Editing an antibody against the UPF0125 protein RICGR_0110

The target is the UPF0125 protein RICGR_0110 from Gammaproteobacteria: MPFFQVDVVFADRSGEKIISILVPPNTCILAAIKLSGILLHFPQIHFKKNKVGIFGKLCTLDTPINAGDRIEIYQPLLIDPKKIRVNRAQKQKTSPYR

The starting antibody Fv has a heavy chain (HC) and a light chain (LC), each numbered sequentially: VH: QVQLQESGPGLVKPSETLSLTCTVSGFDSDNVHIHWVRQAPGKGLEWLGVIDYLEVRKYNTPFTSRLTISVDTSKNQFSLKLSSVTAADTAVYYCARQERQSLEHWGQGTLVTVSS VL: EIVLTQSPDFQSVTPKEKVTITCRASQSVKNDLHWYQQKPDQSPKLLIKHATTLHSGIPSRFSGSGSGTDFTLTINSLEAEDAATYYCQQSDTIQWTFGQGTKLEIK

Nothing here is measured in a lab: the structures are computed, and each effect is judged from the predicted interface.

What happens when HC asparagine 31 goes to valine, valine 56 to tryptophan and lysine 58 to valine? HC Val56 rests against target Lys34 and Leu40, while HC Asn31 grazes target His46 and HC Lys58 grazes Leu40. Predicted binding is weaker. The design has no reliable pose, so its contacts are unknown. Tryptophan may be too bulky for the valine's place, but any of the edits could be responsible.

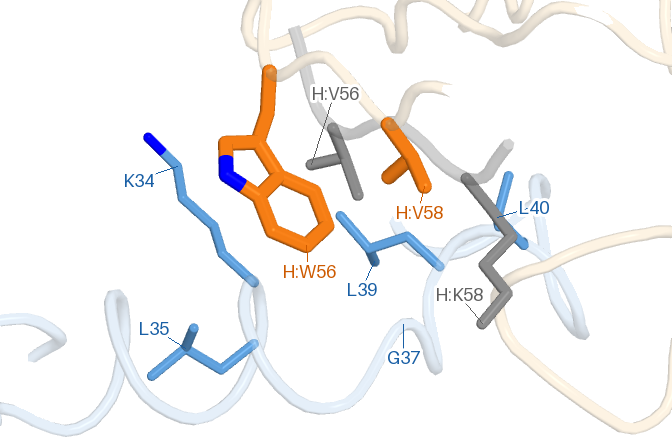
HC valine 56 to tryptophan and lysine 58 to valine, with old side chains in gray, new ones in orange and target residues, including Lys34 and Leu40, in blue. Each close-up shows one of several predicted models, with close polar atoms joined by dashes; the text follows the consensus of the predictions, so the two can differ.

Does LC aspartate 92 to glutamate make a difference? The aspartate has a backbone hydrogen bond with target Lys17. The edit is predicted to be neutral and is not kept. Glutamate retains that bond and adds a salt bridge to the same lysine, though competition from water may leave such a charge pair with little net value.

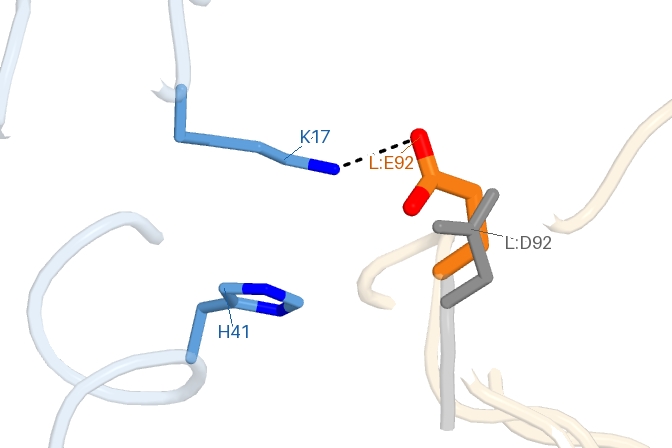
LC aspartate 92 to glutamate, beside target Lys17 and His41.

What about HC valine 56 to tyrosine together with LC aspartate 92 to threonine? The valine lies against target Lys34 and Leu40, and the aspartate bonds to target Lys17. This design ranks worse than the parent sequence and cannot be placed on the target with confidence. Crowding by the ring and loss of a negative charge near Lys17 are both plausible causes.

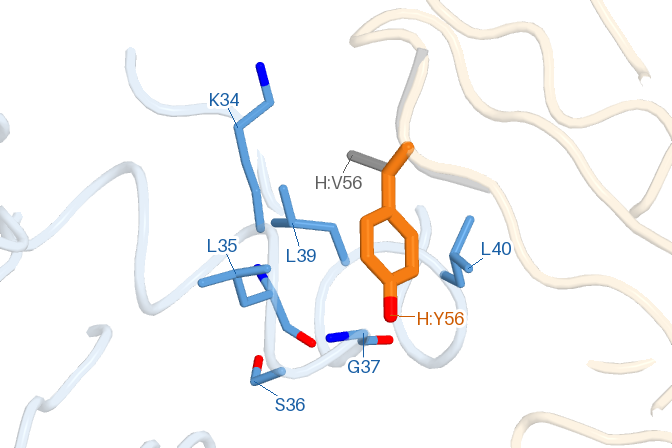
HC valine 56 to tyrosine, laid onto the parent's pose, with target Lys34, Gly37 and Leu40.

How does HC leucine 54 to methionine fare? The leucine only brushes target Lys34 and Leu39. Predicted binding is essentially unchanged, so leucine stays. The flexible methionine reaches target Phe47, apparently trading one modest hydrophobic contact for another.

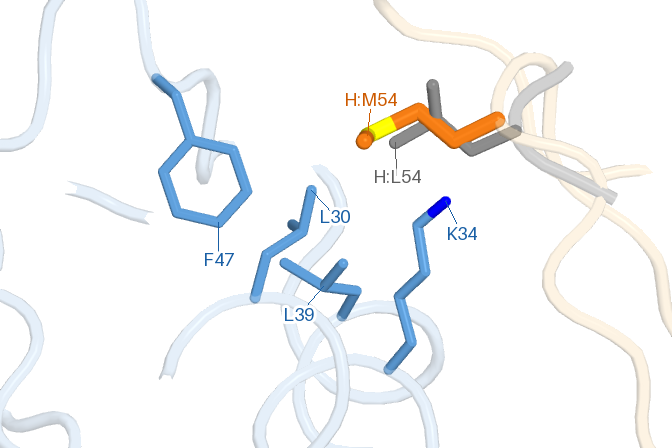
HC leucine 54 to methionine, with target Lys34, Leu39 and Phe47.

And LC isoleucine 94 to methionine? The isoleucine sits against target Gly37 and Leu40. The design ranks about level with the parent sequence, which stands. Methionine leans on target His41 instead, suggesting that the edit moves the packing without improving it.

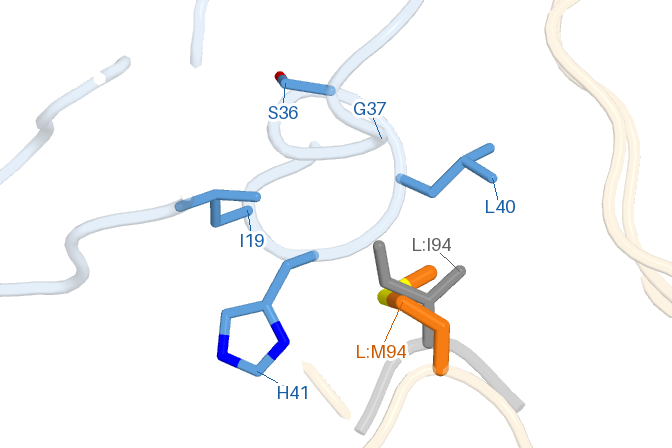
LC isoleucine 94 to methionine, near target Gly37, Leu40 and His41.

What comes of pairing HC aspartate 30 to glycine with HC lysine 58 to glutamate? The old residues make only glancing contact, with target His46 and Leu40 respectively. Together the edits are predicted to be deleterious, and no dependable pose emerges. Such light contacts do not explain the result, although glycine could loosen the first HC loop and the charge reversal could disturb its own surroundings.

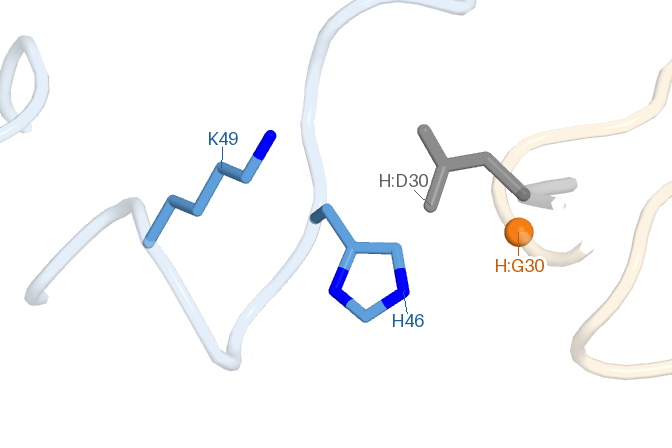
HC aspartate 30 to glycine, with target His46 and Lys49.

Does HC arginine 57 to valine matter? The arginine just reaches target Leu40. Predicted binding stays about the same, and the edit is left behind. Valine makes no lasting contact with the target, so this position probably contributes little.

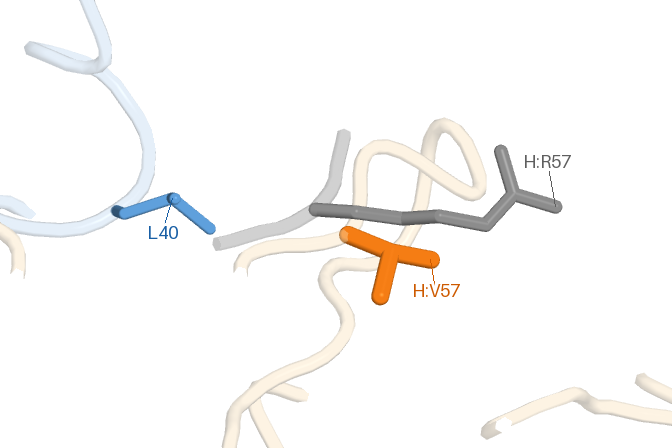
HC arginine 57 to valine, with target Leu40.

What if HC aspartate 52 goes to asparagine and LC asparagine 31 to serine? HC Asp52 presses against target Leu40, while LC Asn31 has no consistent partner on the target. The pair is predicted to strengthen binding, and this design becomes the parent sequence.

HC Asn52 now skims target Leu39 and Leu40, and LC Ser31 stays out of contact. Elsewhere, HC Leu54 gains a backbone hydrogen bond with target Lys34, while the bonds from HC Gln98 to target Leu40 and LC Asp92 to target Lys17 disappear. Burying a charge beside a leucine is generally costly, so a neutral amide of similar shape may suit this spot better. Neither edit is tested alone, however.

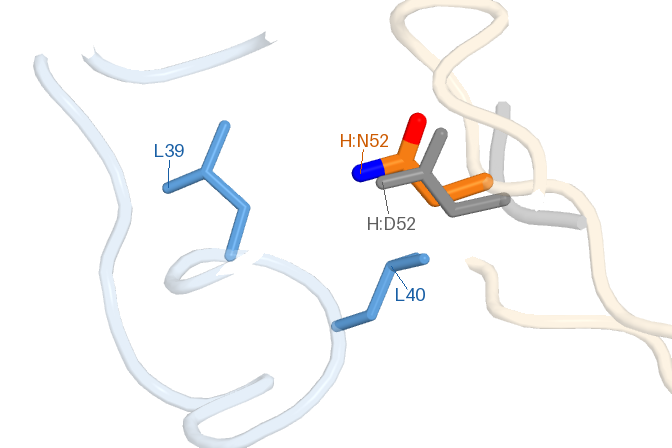
HC aspartate 52 to asparagine, beside target Leu39 and Leu40.

How does this parent respond to HC aspartate 30 to glycine plus LC aspartate 32 to tyrosine? HC Asp30 now hydrogen bonds to target His46, and LC Asp32 has no stable contact. The combination is predicted to be harmful.

Glycine gives up the His46 bond, while the tyrosine and HC Gln101 settle against target His41. HC Gln98 regains its bond, HC Leu54 loses its own, and LC Lys30 comes near the similarly charged target Lys17. Both designs carrying HC Gly30 rank worse, which casts suspicion on the glycine without isolating it.

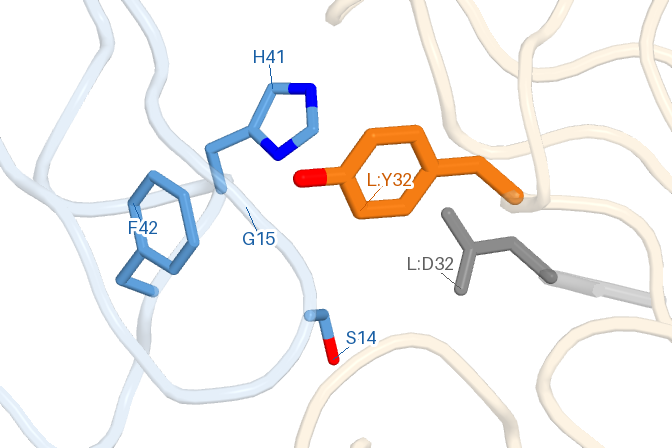
LC aspartate 32 to tyrosine, with target Ser14, His41 and Phe42.

What do HC valine 50 to leucine and HC leucine 54 to aspartate do together? HC Val50 contacts target Leu40, and HC Leu54 lies against target Phe47 while bonding through the backbone to target Lys34. They are predicted to weaken binding.

The pose shifts, leaving HC Leu50 in faint contact with target Leu40 and HC Asp54 with target Tyr97. HC Gln98 gains bonds to the target backbone at Leu40 and His41, but HC Val56 leaves target Lys34 and HC Arg100 approaches target Arg13. Extra bulk at one position or a new charge at the other may unsettle the hydrophobic fit.

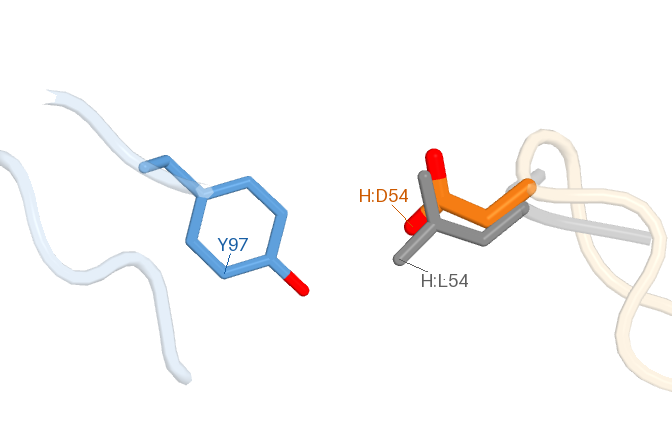
HC leucine 54 to aspartate, with the old binder laid onto the new pose near target Tyr97.

What about HC valine 50 to glutamate alone? In the parent sequence, the valine meets the side chain of target Leu40. Predicted binding is far weaker, with no trustworthy pose. Here a single edit is responsible, probably because it puts a longer, charged side chain against a greasy surface that cannot replace its water.

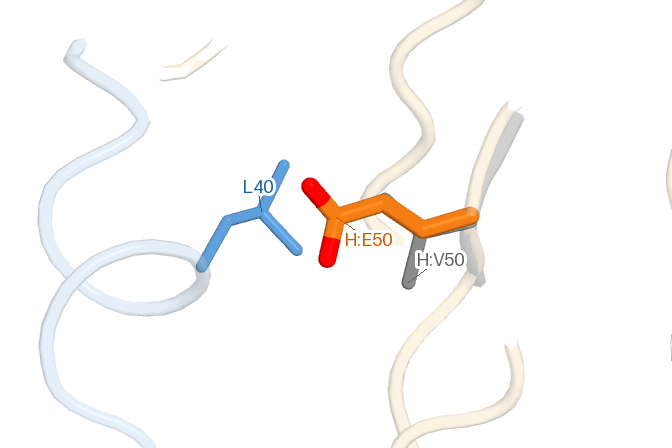
HC valine 50 to glutamate, next to target Leu40.

Where does HC histidine 33 to asparagine lead? The histidine hydrogen bonds to the backbone of target Leu39 and rests on target Pro43. This edit is predicted to be beneficial and joins the parent sequence.

Asparagine keeps the Pro43 contact and bonds to the backbone of target Leu40, as does HC Gln98. HC Gln101 meets target His41, HC Leu54 loses its bond to target Lys34, and LC Lys30 nears target Lys17. Those surrounding changes also appear in the lower-ranked design with HC Gly30 and LC Tyr32, so the likelier explanation is local: a small amide may fit this stretch of backbone better than a ring.

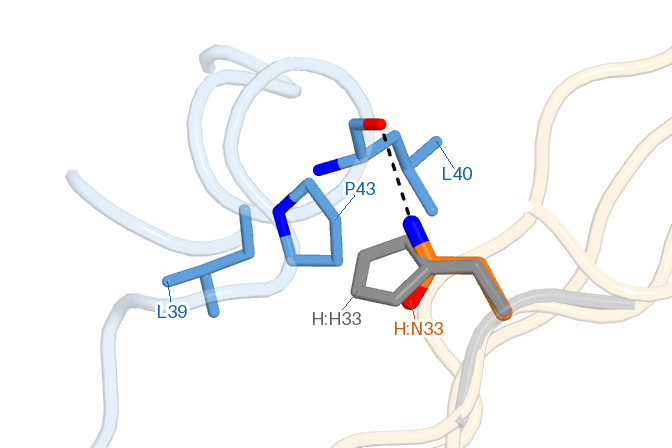
HC histidine 33 to asparagine, with the old binder laid onto the new pose by target Leu39, Leu40 and Pro43.

What follows from LC lysine 30 to serine, aspartate 32 to tyrosine and isoleucine 94 to threonine? LC Lys30 is close to the positive target Lys17, LC Asp32 has no regular contact, and LC Ile94 covers target Gly37 and Leu40. The design ranks better, and all three edits carry forward.

Serine stays clear of the target, tyrosine lightly touches target Ser14, Lys17 and Phe42, and threonine preserves the isoleucine's contacts. HC Asp30 loses its hydrogen bond to target His46, so that bond appears dispensable. Relief of repulsion between the lysines is a reasonable explanation, but the edits cannot be separated.

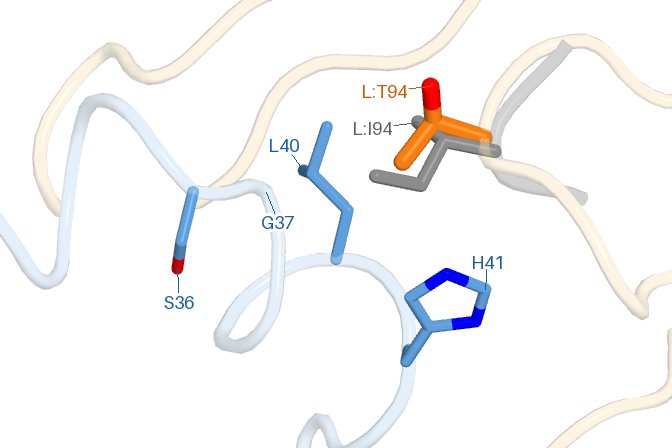
LC isoleucine 94 to threonine, with target Gly37, Leu40 and His41.

How do HC arginine 100 to serine and LC serine 91 to glycine play out? The arginine sits near another positive residue, target Arg13, and the serine has a backbone hydrogen bond with target His41. Predicted binding is stronger, and both edits enter the parent sequence.

HC Ser100 grazes target His41 and Pro43, LC Gly91 keeps the backbone bond, and LC Tyr32 gains a hydrogen bond to target Ser14. Removing repulsion may help, and the smaller residues may also leave the tyrosine room to settle.

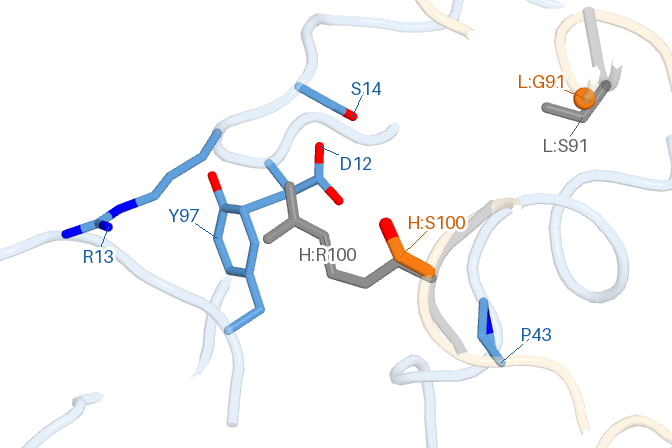
HC arginine 100 to serine and LC serine 91 to glycine, with target Arg13, Ser14 and Pro43.

What is the effect of HC valine 56 to alanine, HC arginine 57 to glutamine and LC aspartate 92 to threonine? The valine contacts target Lys34 and Leu40, and the arginine brushes Leu40. By now the aspartate has recovered its backbone bond with target Lys17 and forms a salt bridge to it too. The design ranks far worse, so the parent sequence stands.

Both new HC residues keep the same partners, but threonine only skims target Lys17 and His41. LC Tyr32 loses its hold on target Ser14 and Lys17, and LC Gly91 its bond to His41, although HC Leu54 regains its bond with target Lys34. The losses cluster on the LC side, which points toward the missing aspartate, though the smaller alanine could contribute.

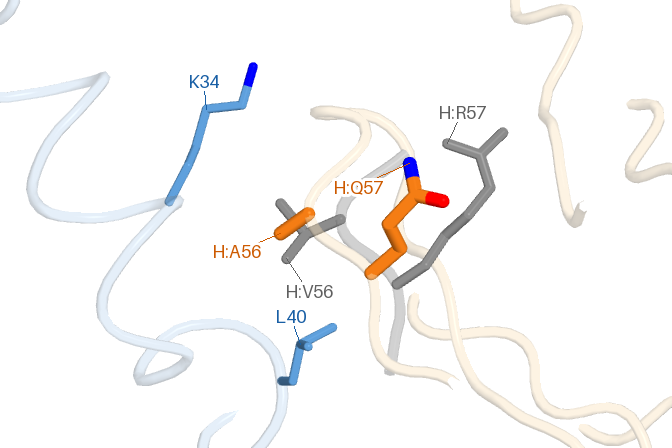
HC valine 56 to alanine and arginine 57 to glutamine, near target Lys34 and Leu40.

The best design overall carries HC Asn33, Asn52 and Ser100 with LC Ser30, Ser31, Tyr32, Gly91 and Thr94. It ranks far better than the start, and its interface is predicted with confidence.

Its sequence is: VH: QVQLQESGPGLVKPSETLSLTCTVSGFDSDNVNIHWVRQAPGKGLEWLGVINYLEVRKYNTPFTSRLTISVDTSKNQFSLKLSSVTAADTAVYYCARQESQSLEHWGQGTLVTVSS VL: EIVLTQSPDFQSVTPKEKVTITCRASQSVSSYLHWYQQKPDQSPKLLIKHATTLHSGIPSRFSGSGSGTDFTLTINSLEAEDAATYYCQQGDTTQWTFGQGTKLEIK

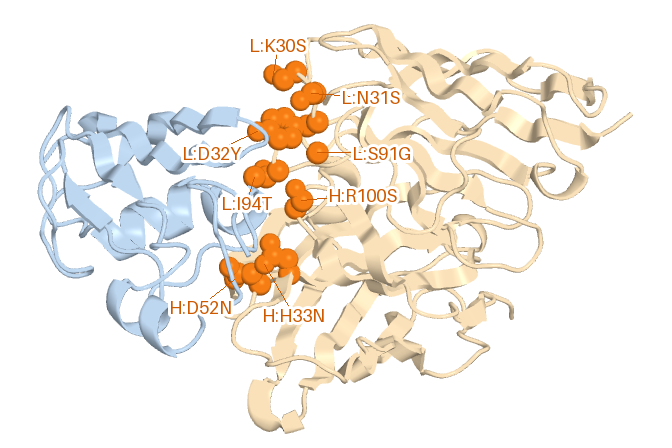
The whole final complex, with the target in pale blue, the binder in pale orange and side chains that differ from the start as orange spheres.

The predictions favor a binder that surrounds target Leu40 with compact, uncharged side chains: HC Val50, Asn52 and Val56, with LC Thr94 nearby on target Gly37. They also favor amides that hydrogen bond to the target backbone, with HC Asn33 reaching Leu39 and Leu40, HC Gln98 reaching Leu40 and HC Gln101 reaching His41. The first two also rest on target Pro43.

At the edges, the favored design pairs acids with lysines: LC Asp92 with target Lys17 and HC Asp30 with target Lys48. HC Asp30 and Asn31 lie against target His46. The aromatic LC Tyr32 covers target Ser14, Lys17 and His41, while the small LC Gly91 holds His41 through a backbone bond.

The clearest thing to avoid is glutamate at HC 50. With less certainty, because those edits come in groups, the predictions also disfavor large rings at HC 56, glycine at HC 30, threonine at LC 92, and positive side chains facing target Arg13 or Lys17.